Q: The target is the putative septation protein SpoVG, and the binder is an antibody Fv, with residues numbered sequentially along each chain.
Target: MEITRVTVREIDMNMVKGIASIILDDCFVVHDLRIVDGDRGYFVAMPSRKLPNGDFKDIAHPLNSETREKIQEAVLREFFKVKKGKGEKLQAEEVF
Starting binder: VH: EVQLVESGGGLVQPDGSLRLSCAVSGYTFSLSSVENWIRQTPGKGLEWVASVFGSGTTYYNPSVKGRITISRDGSKNTFYLQMNSLRAEDTAVYYCAKNGVYRSGRSGFVWGQGTLVTVSS VL: DIQLTQSPSSLSASVGDRVTITCRASKSLSERQERLLNWYQQKPGRAPKLLIYAASSLQSGVPSRFSGSGSGTDFTLTISSLQPEDFATYYCQQLRRSSVTFGQGTKVEIK

Predicted complex (target, then binder):
């Protein structure tokens, strides 16, 4: 599986510092990945929905740690490029 | 597969110095990675020693009183614990660890096997 | 600093028993979006192994008889049906940016 495109929009919502989209193998897109500046460093949260009990459940996610780290590093690399004014920005219509 | 392997433990005299190494494989140091040292004794159990974040920022347990330095060398896929002015209470099994990654983005530690440091006159 | 106190310090139980271990934090852990409370199993001579992260999430490859619950200051690890391989010491852990602490451990012995 190859991550063939990453787009990022910088935001400032508490611990959430960005929103991202990824394209897999030039044929599948995942929206609403969140870039989080957490207590144990930056990480990328998968798109999720809030359950009635207040918990969150991922609606798309990696099945192994290798894939999660691959997605996380690709998204964070692009996030920091965008912060420097060099990366590919996520357009508003791609967020949803 | 992520693996962490400690080395550099052994017997050292009080006030001596020792550098522990943790060779990593299955990942590379990045902006999201956090590398850690934890030590364990029968009396105190598990005790966090130090962390280095992807940014280079370091944090230390106050109990080590500036005698200990964590560092990384990305070209060697290795991170280190430099320990100076060693005391008997520093005798422990030292583990290196990294923060894990899972489907919600962050999990607990992935641990090495440990290396014994004995501070004895 | 956040102190973690586990109860009991040790216990003996038979295979098939339900075992509950508690971890109490000196300050609430509910103030952060990340519930950074983890549980580890450690067997003699081995490194700790992650069982539960984020208070209640089961680590991949860990048997479903292990579960975690709790919030605020009170957290529990439950083994629904104790197995012979569950003889070990169990630790809770909290994580903050500049503070990582572990509980003192709970030794579980099989009768």
């Amino acid at each position: 599986m190859e991550i063939t495109r990453v787009t990022v929009r910088e935001i400032d919502m508490n611990m959430v510092k960005g929103i991202a989209s990824i394209i897999l193998d030039d044929c599948f897109v995942v929206h609403d990945l969140r870039i989080v500046d957490g207590d144990r460093g930056y990480f990328v949260a998968m798109p999720s929905r809030k359950l009635p009990n207040g918990d969150f459940k991922d609606i798309a996610h990696p099945l192994n740690s290798e894939t999660r780290e691959k997605i996380q590093e690709a998204v964070l690399r692009e996030f920091f490029k965008v912060k420097k004014g060099k990366g590919e920005k996520l357009q508003a219509e791609e967020v949803f | 597969e992520v693996q962490l392997v400690e080395s550099g433990g052994g017997l050292v005299q009080p006030d001596g110095s020792l550098r522990l190494s943790c060779a990593v494989s299955g990942y590379t140091f990045s902006l999201s990675s956090v590398e850690n040292w934890i030590r364990q004794t029968p009396g105190k159990g598990l005790e966090w020693v130090a962390s280095v974040f992807g940014s280079g920022t370091t944090y230390y347990n106050p109990s080590v009183k500036g005698r200990i330095t964590i560092s990384r060398d990305g070209s060697k896929n290795t991170f280190y614990l430099q320990m100076n002015s060693l005391r008997a209470e520093d005798t422990a099994v030292y583990y290196c660890a990294k923060n894990g990654v899972y489907r919600s983005g962050r999990s607990g530690f992935v641990w090495g096997q440990g290396t014994l440091v004995t501070v004895s006159s | 600093d956040i102190q973690l106190t586990q109860s009991p310090s040790s216990l003996s139980a038979s295979v098939g028993d339900r075992v509950t271990i508690t971890c109490r934090a000196s300050k609430s852990l509910s103030e952060r979006q990340e519930r950074l409370l983890n549980w580890y199993q450690q067997k003699p001579g081995r490194a700790p192994k992650l069982l539960i992260y984020a208070a209640s999430s089961l680590q991949s490859g860990v048997p479903s008889r292990f579960s975690g619950s709790g919030s605020g200051t009170d957290f529990t690890l439950t083994i629904s049906s104790l197995q012979p391989e569950d003889f070990a010491t169990y630790y809770c852990q909290q994580l903050r940016r500049s503070s990582v602490t572990f509980g003192q451990g709970t030794k579980v012995e099989i009768k």
Every structure and every effect on binding described here is computed by a prediction model; none was measured in a laboratory. Take R to N at position L:97 first. L:R97 forms a salt bridge with target D37, its side chain hydrogen-bonds to the backbone of G38, and it pairs backbone to backbone with D39 while packing against it. If this substitution were adopted, would it be worth keeping for binding purposes?

A: No, predicted binding declines with it, so the starting design stays the running best. The model doesn't settle on a clear placement for the new residue, so its contacts can't be read. The likely reason is charge: N is shorter and neutral, and can't replace R's salt bridge to D37.

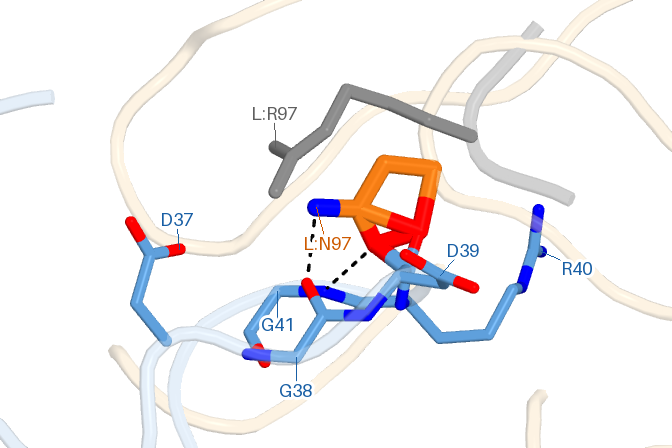
R to N at position L:97, with the old side chain in gray, the new one in orange and target residues D37, G38, D39, R40 and G41 in blue. In every panel, a dashed line is a polar contact in that particular model; a bond that most other predictions lack is treated as absent in the text.

Q: Next, three substitutions together: S to L at position H:30, S to A at position H:33 and V to Q at position H:101. H:S30 only just reaches target E73, H:S33 has no lasting contact, and H:V101 packs against R68 and E69. What's the binding outcome of this mutant?

A: A predicted improvement, and all three are carried forward. H:L30 now packs against E69 and E73, while neighbouring H:L31 gains a backbone hydrogen bond to E73 and packing on L76 and R77. H:A33 still touches nothing steadily, and H:Q101 makes only slight contact with Q72. The larger nonpolar side chain at position H:30 may help cover the helix, but the three changes can't be credited separately.

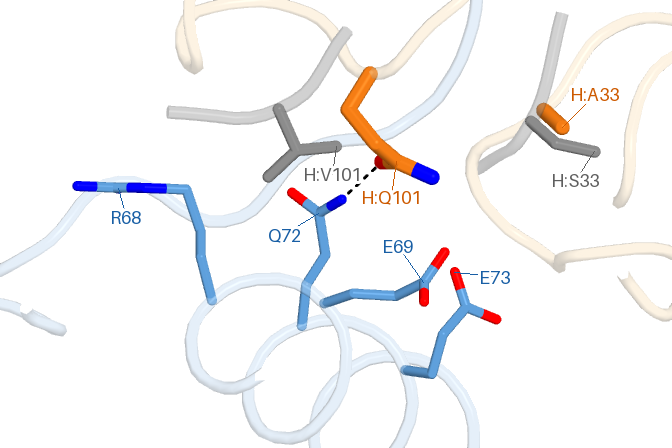
V to Q at position H:101 and S to A at position H:33, with target residues R68, E69, Q72 and E73.

Q: On that design come S to V at position H:32, F to Y at position H:53 and N to D at position H:99. H:S32 hydrogen-bonds to Q72 and E73, also through its backbone to E73, and packs on Q72. H:F53 packs on R40 and G41, and H:N99 hydrogen-bonds to R40. Would you expect this to help the binder engage the target?

A: Yes, it is predicted to help, and this mutant becomes the running best. H:V32 keeps only the packing on Q72. H:Y53 keeps its packing and adds a hydrogen bond to R40, and H:D99 forms a salt bridge with R40. Elsewhere, H:R103 gains a salt bridge with D58 and a backbone hydrogen bond to R68, while H:V34 and H:S51 lose their contacts with R40. A negative charge facing R40 is a plausible contributor, though the substitutions aren't tested apart.

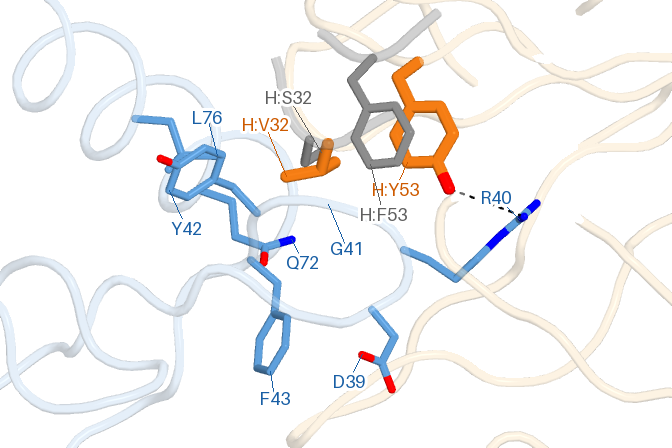
S to V at position H:32 and F to Y at position H:53, with target residues D39, R40, G41, Y42, F43, Q72 and L76.

Q: Now S to G at position H:51, G to V at position H:105 and F to K at position H:109. The old residues sit at the edge of contact: H:S51 and H:F109 near R40, H:G105 near F43. How does this mutant alter the way the binder recognises the target?

A: Predicted recognition worsens greatly, and the running best is unchanged. The model gives no dependable placement for the new residues. K at position H:109 would bring a positive charge towards the positive R40, which may contribute, but the three can't be separated.

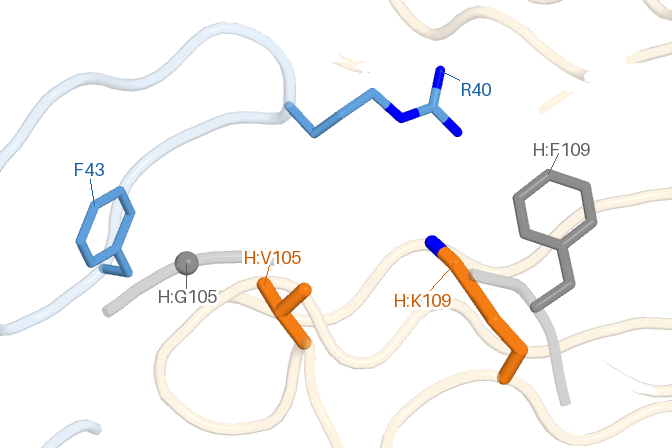
G to V at position H:105 and F to K at position H:109, with the mutant laid onto the earlier design's pose and target residues R40 and F43.

Q: Another trio: Y to I at position H:27, F to Y at position H:109 and L to E at position L:95. H:Y27 lies close to E69 and H:F109 close to R40, both with little contact, while L:L95 packs on R40. What's the binding verdict on it?

A: Unfavorable: much weaker binding is predicted, and the mutant is dropped. Again the interface is not reliably placed. An acid near R40 might look attractive on charge alone, so the contacts don't explain this result, nor do they show which substitution is responsible.

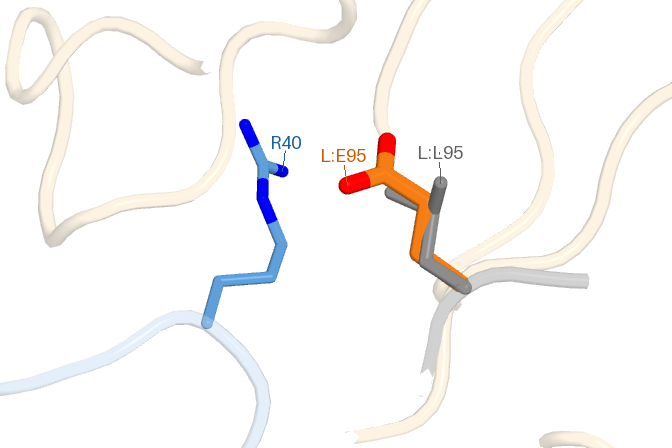
L to E at position L:95, with target residue R40.

Q: Then V to F at position H:32, Y to R at position H:53 and V to P at position L:100. H:V32 packs on Q72, H:Y53 hydrogen-bonds to R40 and packs on R40 and G41, and L:V100 lies at the fringe of R40. In what direction, if any, would this move binding to the target?

A: Downward, and by a large predicted margin, so the running best stands. No trustworthy new contacts emerge. R at position H:53 would set like charges against each other at R40, one possible cause among three joint changes.

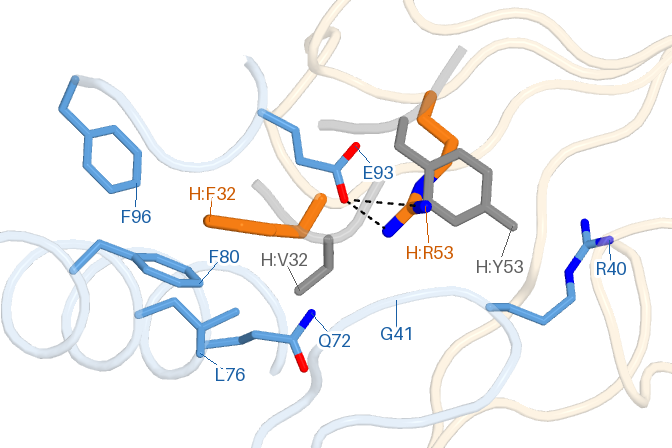
V to F at position H:32 and Y to R at position H:53, with target residues R40, G41, Q72, L76, F80, E93 and F96.

Q: A single substitution follows: Y to S at position H:102. The old Y has no lasting contact with the target. If it were adopted, would it be worth keeping for binding purposes?

A: Yes, predicted binding improves with it, and it is carried forward. H:S102 itself only grazes S65 and R68. Around it, H:Q101 now packs on E69 and H:R103 on L63 and N64, though H:R103 gives up its salt bridge with D58. L:E34 also loses its hydrogen bond to the backbone of D39, along with an unfavourable closeness to that residue's like charge. The smaller side chain may let the loop sit better against the target.

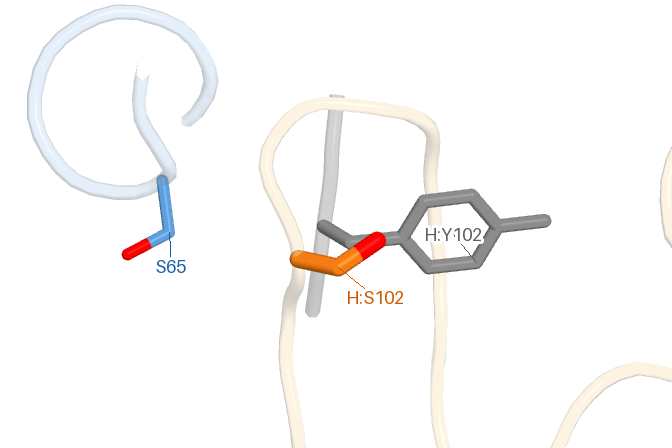
Y to S at position H:102, with the old binder laid onto the new pose and target residue S65.

Q: From there, D to L at position H:99, Q to D at position H:101 and S to I at position H:104. H:D99 holds the salt bridge with R40, H:Q101 packs on E69 and hydrogen-bonds to Q72, and H:S104 comes just within reach of R68. What's the binding outcome?

A: A large predicted reduction, so none of the three is kept. The new residues have no well-defined placement. L at position H:99 can't pair with R40's charge, and D at position H:101 would face the like charge of E69; either could matter, but the trio doesn't tell them apart.

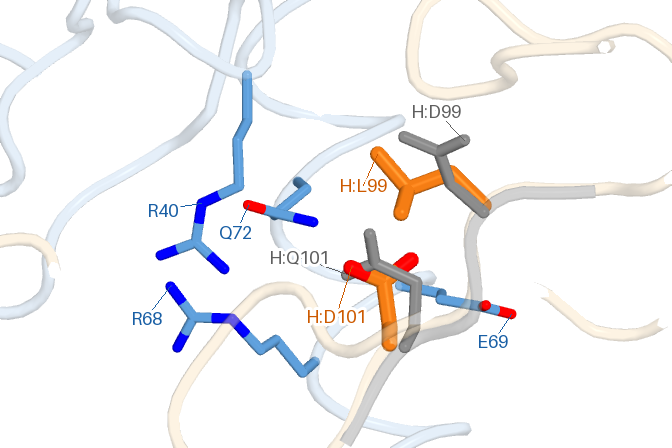
Q to D at position H:101 and D to L at position H:99, with target residues R40, R68, E69 and Q72.

Q: Next, L to K at position H:31, R to L at position H:103 and R to N at position L:32. H:L31 packs on E73, L76 and R77 and makes a backbone hydrogen bond to E73. H:R103 packs on L63 and N64, with a backbone hydrogen bond to R68. L:R32 packs on D39 and forms a salt bridge with it. Would you expect this mutant to help the binder engage the target?

A: No, it is predicted to hinder engagement badly, and the running best remains. The binder shifts on the target: H:K31 packs on F96 instead, H:L103 packs on P62, L63 and N64, and L:N32 keeps only a hydrogen bond to D39. H:L30 loses E69 and E73, and H:V32 loses Q72. Trading a nonpolar residue for a charged one at position H:31 may weaken the hold on the helix, but the blame can't be assigned.

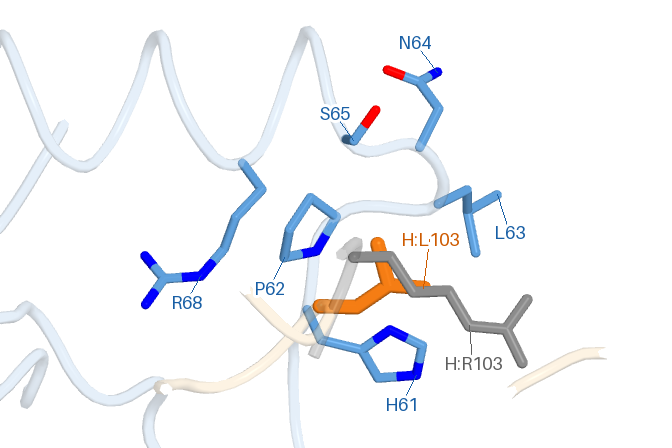
R to L at position H:103, with target residues H61, P62, L63, N64, S65 and R68.

Q: Now R to G at position L:96. The old R touches the target only through a backbone hydrogen bond to R40. How does this substitution alter the way the binder recognises the target?

A: Predicted recognition improves, and L:G96 joins the running best. The backbone hydrogen bond survives, H:V34 regains packing on R40, and the side chain of L:R97 adds a hydrogen bond to the backbone of D37. Removing a positive charge close to R40 probably eases repulsion.

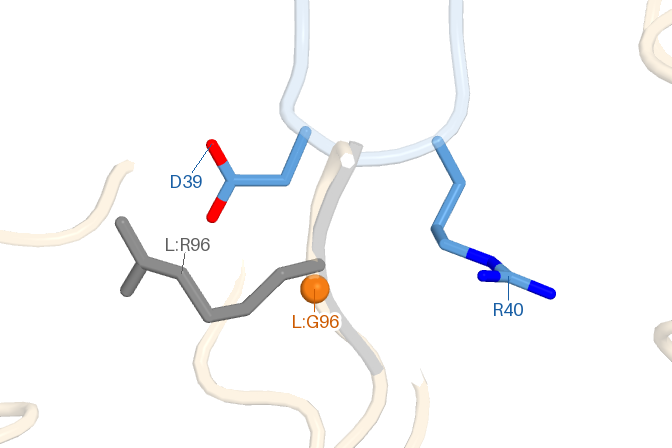
R to G at position L:96, with target residues D39 and R40.

Q: Consider L to T at position L:37, where the old residue has no steady target contact. What's the binding verdict on it?

A: Unfavorable: weaker binding is predicted, and L:L37 is retained. L:T37 doesn't touch the target either. Nearby, L:Q33 loses its packing on M15 and L:E34 its packing on F43, although H:R106 gains a hydrogen bond to the backbone of Y42 and L:R32 packs on M15. The effect looks indirect; a smaller, more polar residue may support the loop less well.

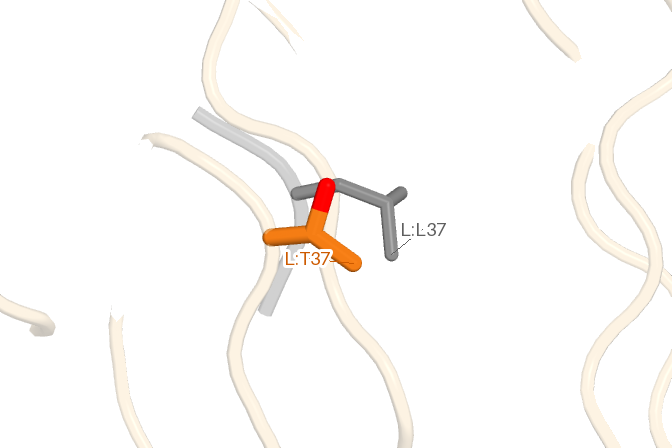
L to T at position L:37, with no target residue close enough to be drawn.

Q: What about R to P at position H:106? The old side chain hydrogen-bonds to the backbone of R40 and packs on R40. In what direction, if any, would this move binding to the target?

A: Downward, with a large predicted loss, so H:R106 stays. H:P106 packs on R40 and F43, but the binder shifts, and H:Q101 loses E69 while H:R103 loses L63 and N64. P's nonpolar side chain can't replace the hydrogen bond that R makes.

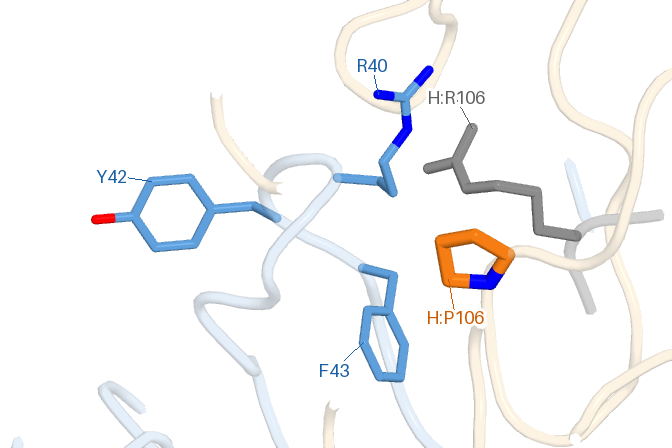
R to P at position H:106, with target residues R40, Y42 and F43.

Q: Then Q to L at position L:33, where the old residue packs on M15 and V36. If it were adopted, would it be worth keeping for binding purposes?

A: Not especially; predicted binding barely changes, and the running best keeps Q. L:L33 still packs on M15 but no longer on V36. The two side chains are similar in size, which may be why the swap matters so little.

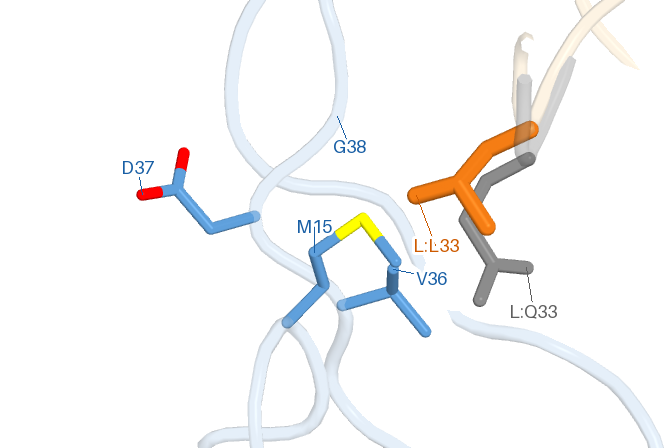
Q to L at position L:33, with target residues M15, V36, D37 and G38.

Q: Back to position H:102, this time S to G. H:S102 lies just within reach of S65 and R68. What's the binding outcome of this substitution?

A: A predicted reduction, so S is kept. H:G102 makes a backbone hydrogen bond to R68, but H:R103 loses its own. H:L30 also loses its packing on E69, and H:L31 on E73. With Y also predicted weaker than S here, a small side chain seems to suit the spot better than a bulky one or none.

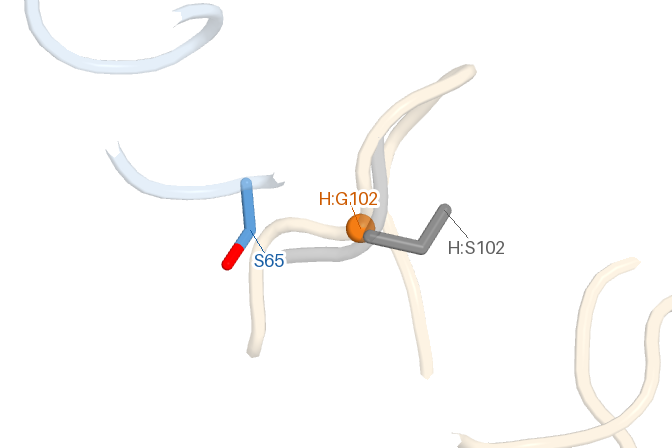
S to G at position H:102, with target residue S65.

Q: And Q to Y at position H:101, where the old Q packs on E69? Would you expect it to help this binder engage the target?

A: No, it is predicted to hinder engagement, and Q remains. H:Y101 still packs on E69, and H:Y53 gains a hydrogen bond to R40. Yet H:Y53 loses its hydrogen bond to the backbone of D39 and its packing on G41, and H:V34 no longer packs on R40. The bulkier aromatic ring may disturb its neighbours.

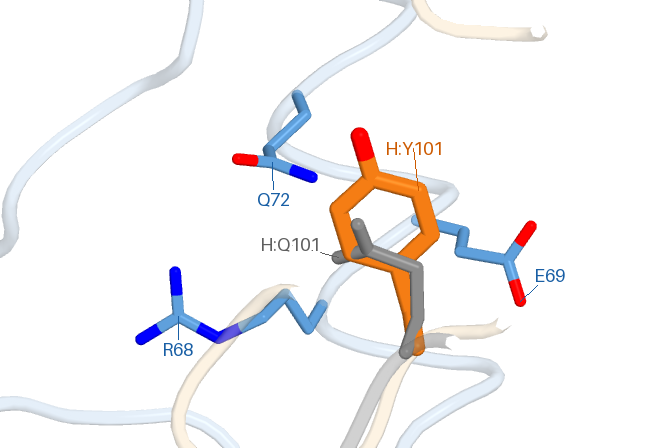
Q to Y at position H:101, with target residues R68, E69 and Q72.

Q: Which design is the overall best, then?

A: It is the mutant that carries G at position L:96 together with all the substitutions kept before it. It is predicted to bind far better than the start, with moderate confidence in the modelled interface.
Final binder: VH: EVQLVESGGGLVQPDGSLRLSCAVSGYTFLLVAVENWIRQTPGKGLEWVASVYGSGTTYYNPSVKGRITISRDGSKNTFYLQMNSLRAEDTAVYYCAKDGQSRSGRSGFVWGQGTLVTVSS VL: DIQLTQSPSSLSASVGDRVTITCRASKSLSERQERLLNWYQQKPGRAPKLLIYAASSLQSGVPSRFSGSGSGTDFTLTISSLQPEDFATYYCQQLGRSSVTFGQGTKVEIK

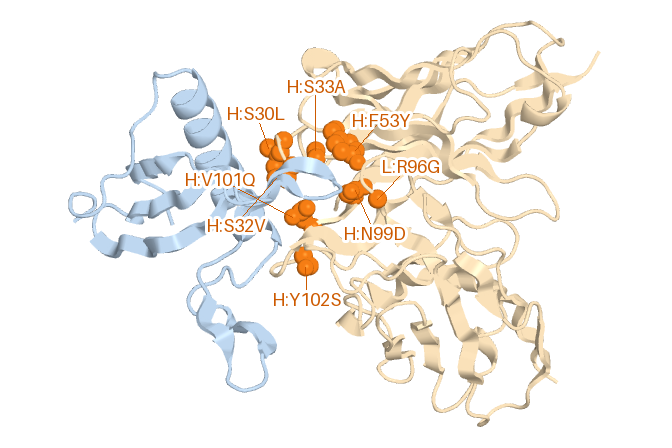
The whole final complex, with the target in pale blue, the binder in pale orange and the side chains that differ from the start as orange spheres.

Q: What does this target want from a binder?

A: The predictions favor a binder that handles three regions at once. The first is R40, where charge and packing both count. H:D99 pairs with it, H:Y53, H:V34 and L:L95 pack on it, and H:R106 reaches its backbone. An R at position H:106 is favored over P. Extra positive charge nearby looks risky: removing R at position L:96 helps on its own, while R at position H:53 and K at position H:109 appear only in failed combinations.

The second is the acidic stretch D37 to D39, which suits positive side chains. L:R97 is the clearest case, since N alone is predicted to weaken binding there. L:R32 also pairs with D39, but its loss is tested only alongside other changes.

The third is the helix around E69, Q72, E73, L76 and R77. Nonpolar residues at positions H:30, H:31 and H:32 cover it in the best design, though none of them is proven singly. Beside it, position H:102 favors a small S over Y or G, and position H:101 favors Q over Y.

Residues without direct contact deserve care too: L at position L:37 is favored over T, whereas position L:33 accepts Q or L about equally. Above all, avoid placing like charges together, and avoid bulk where the loop needs room.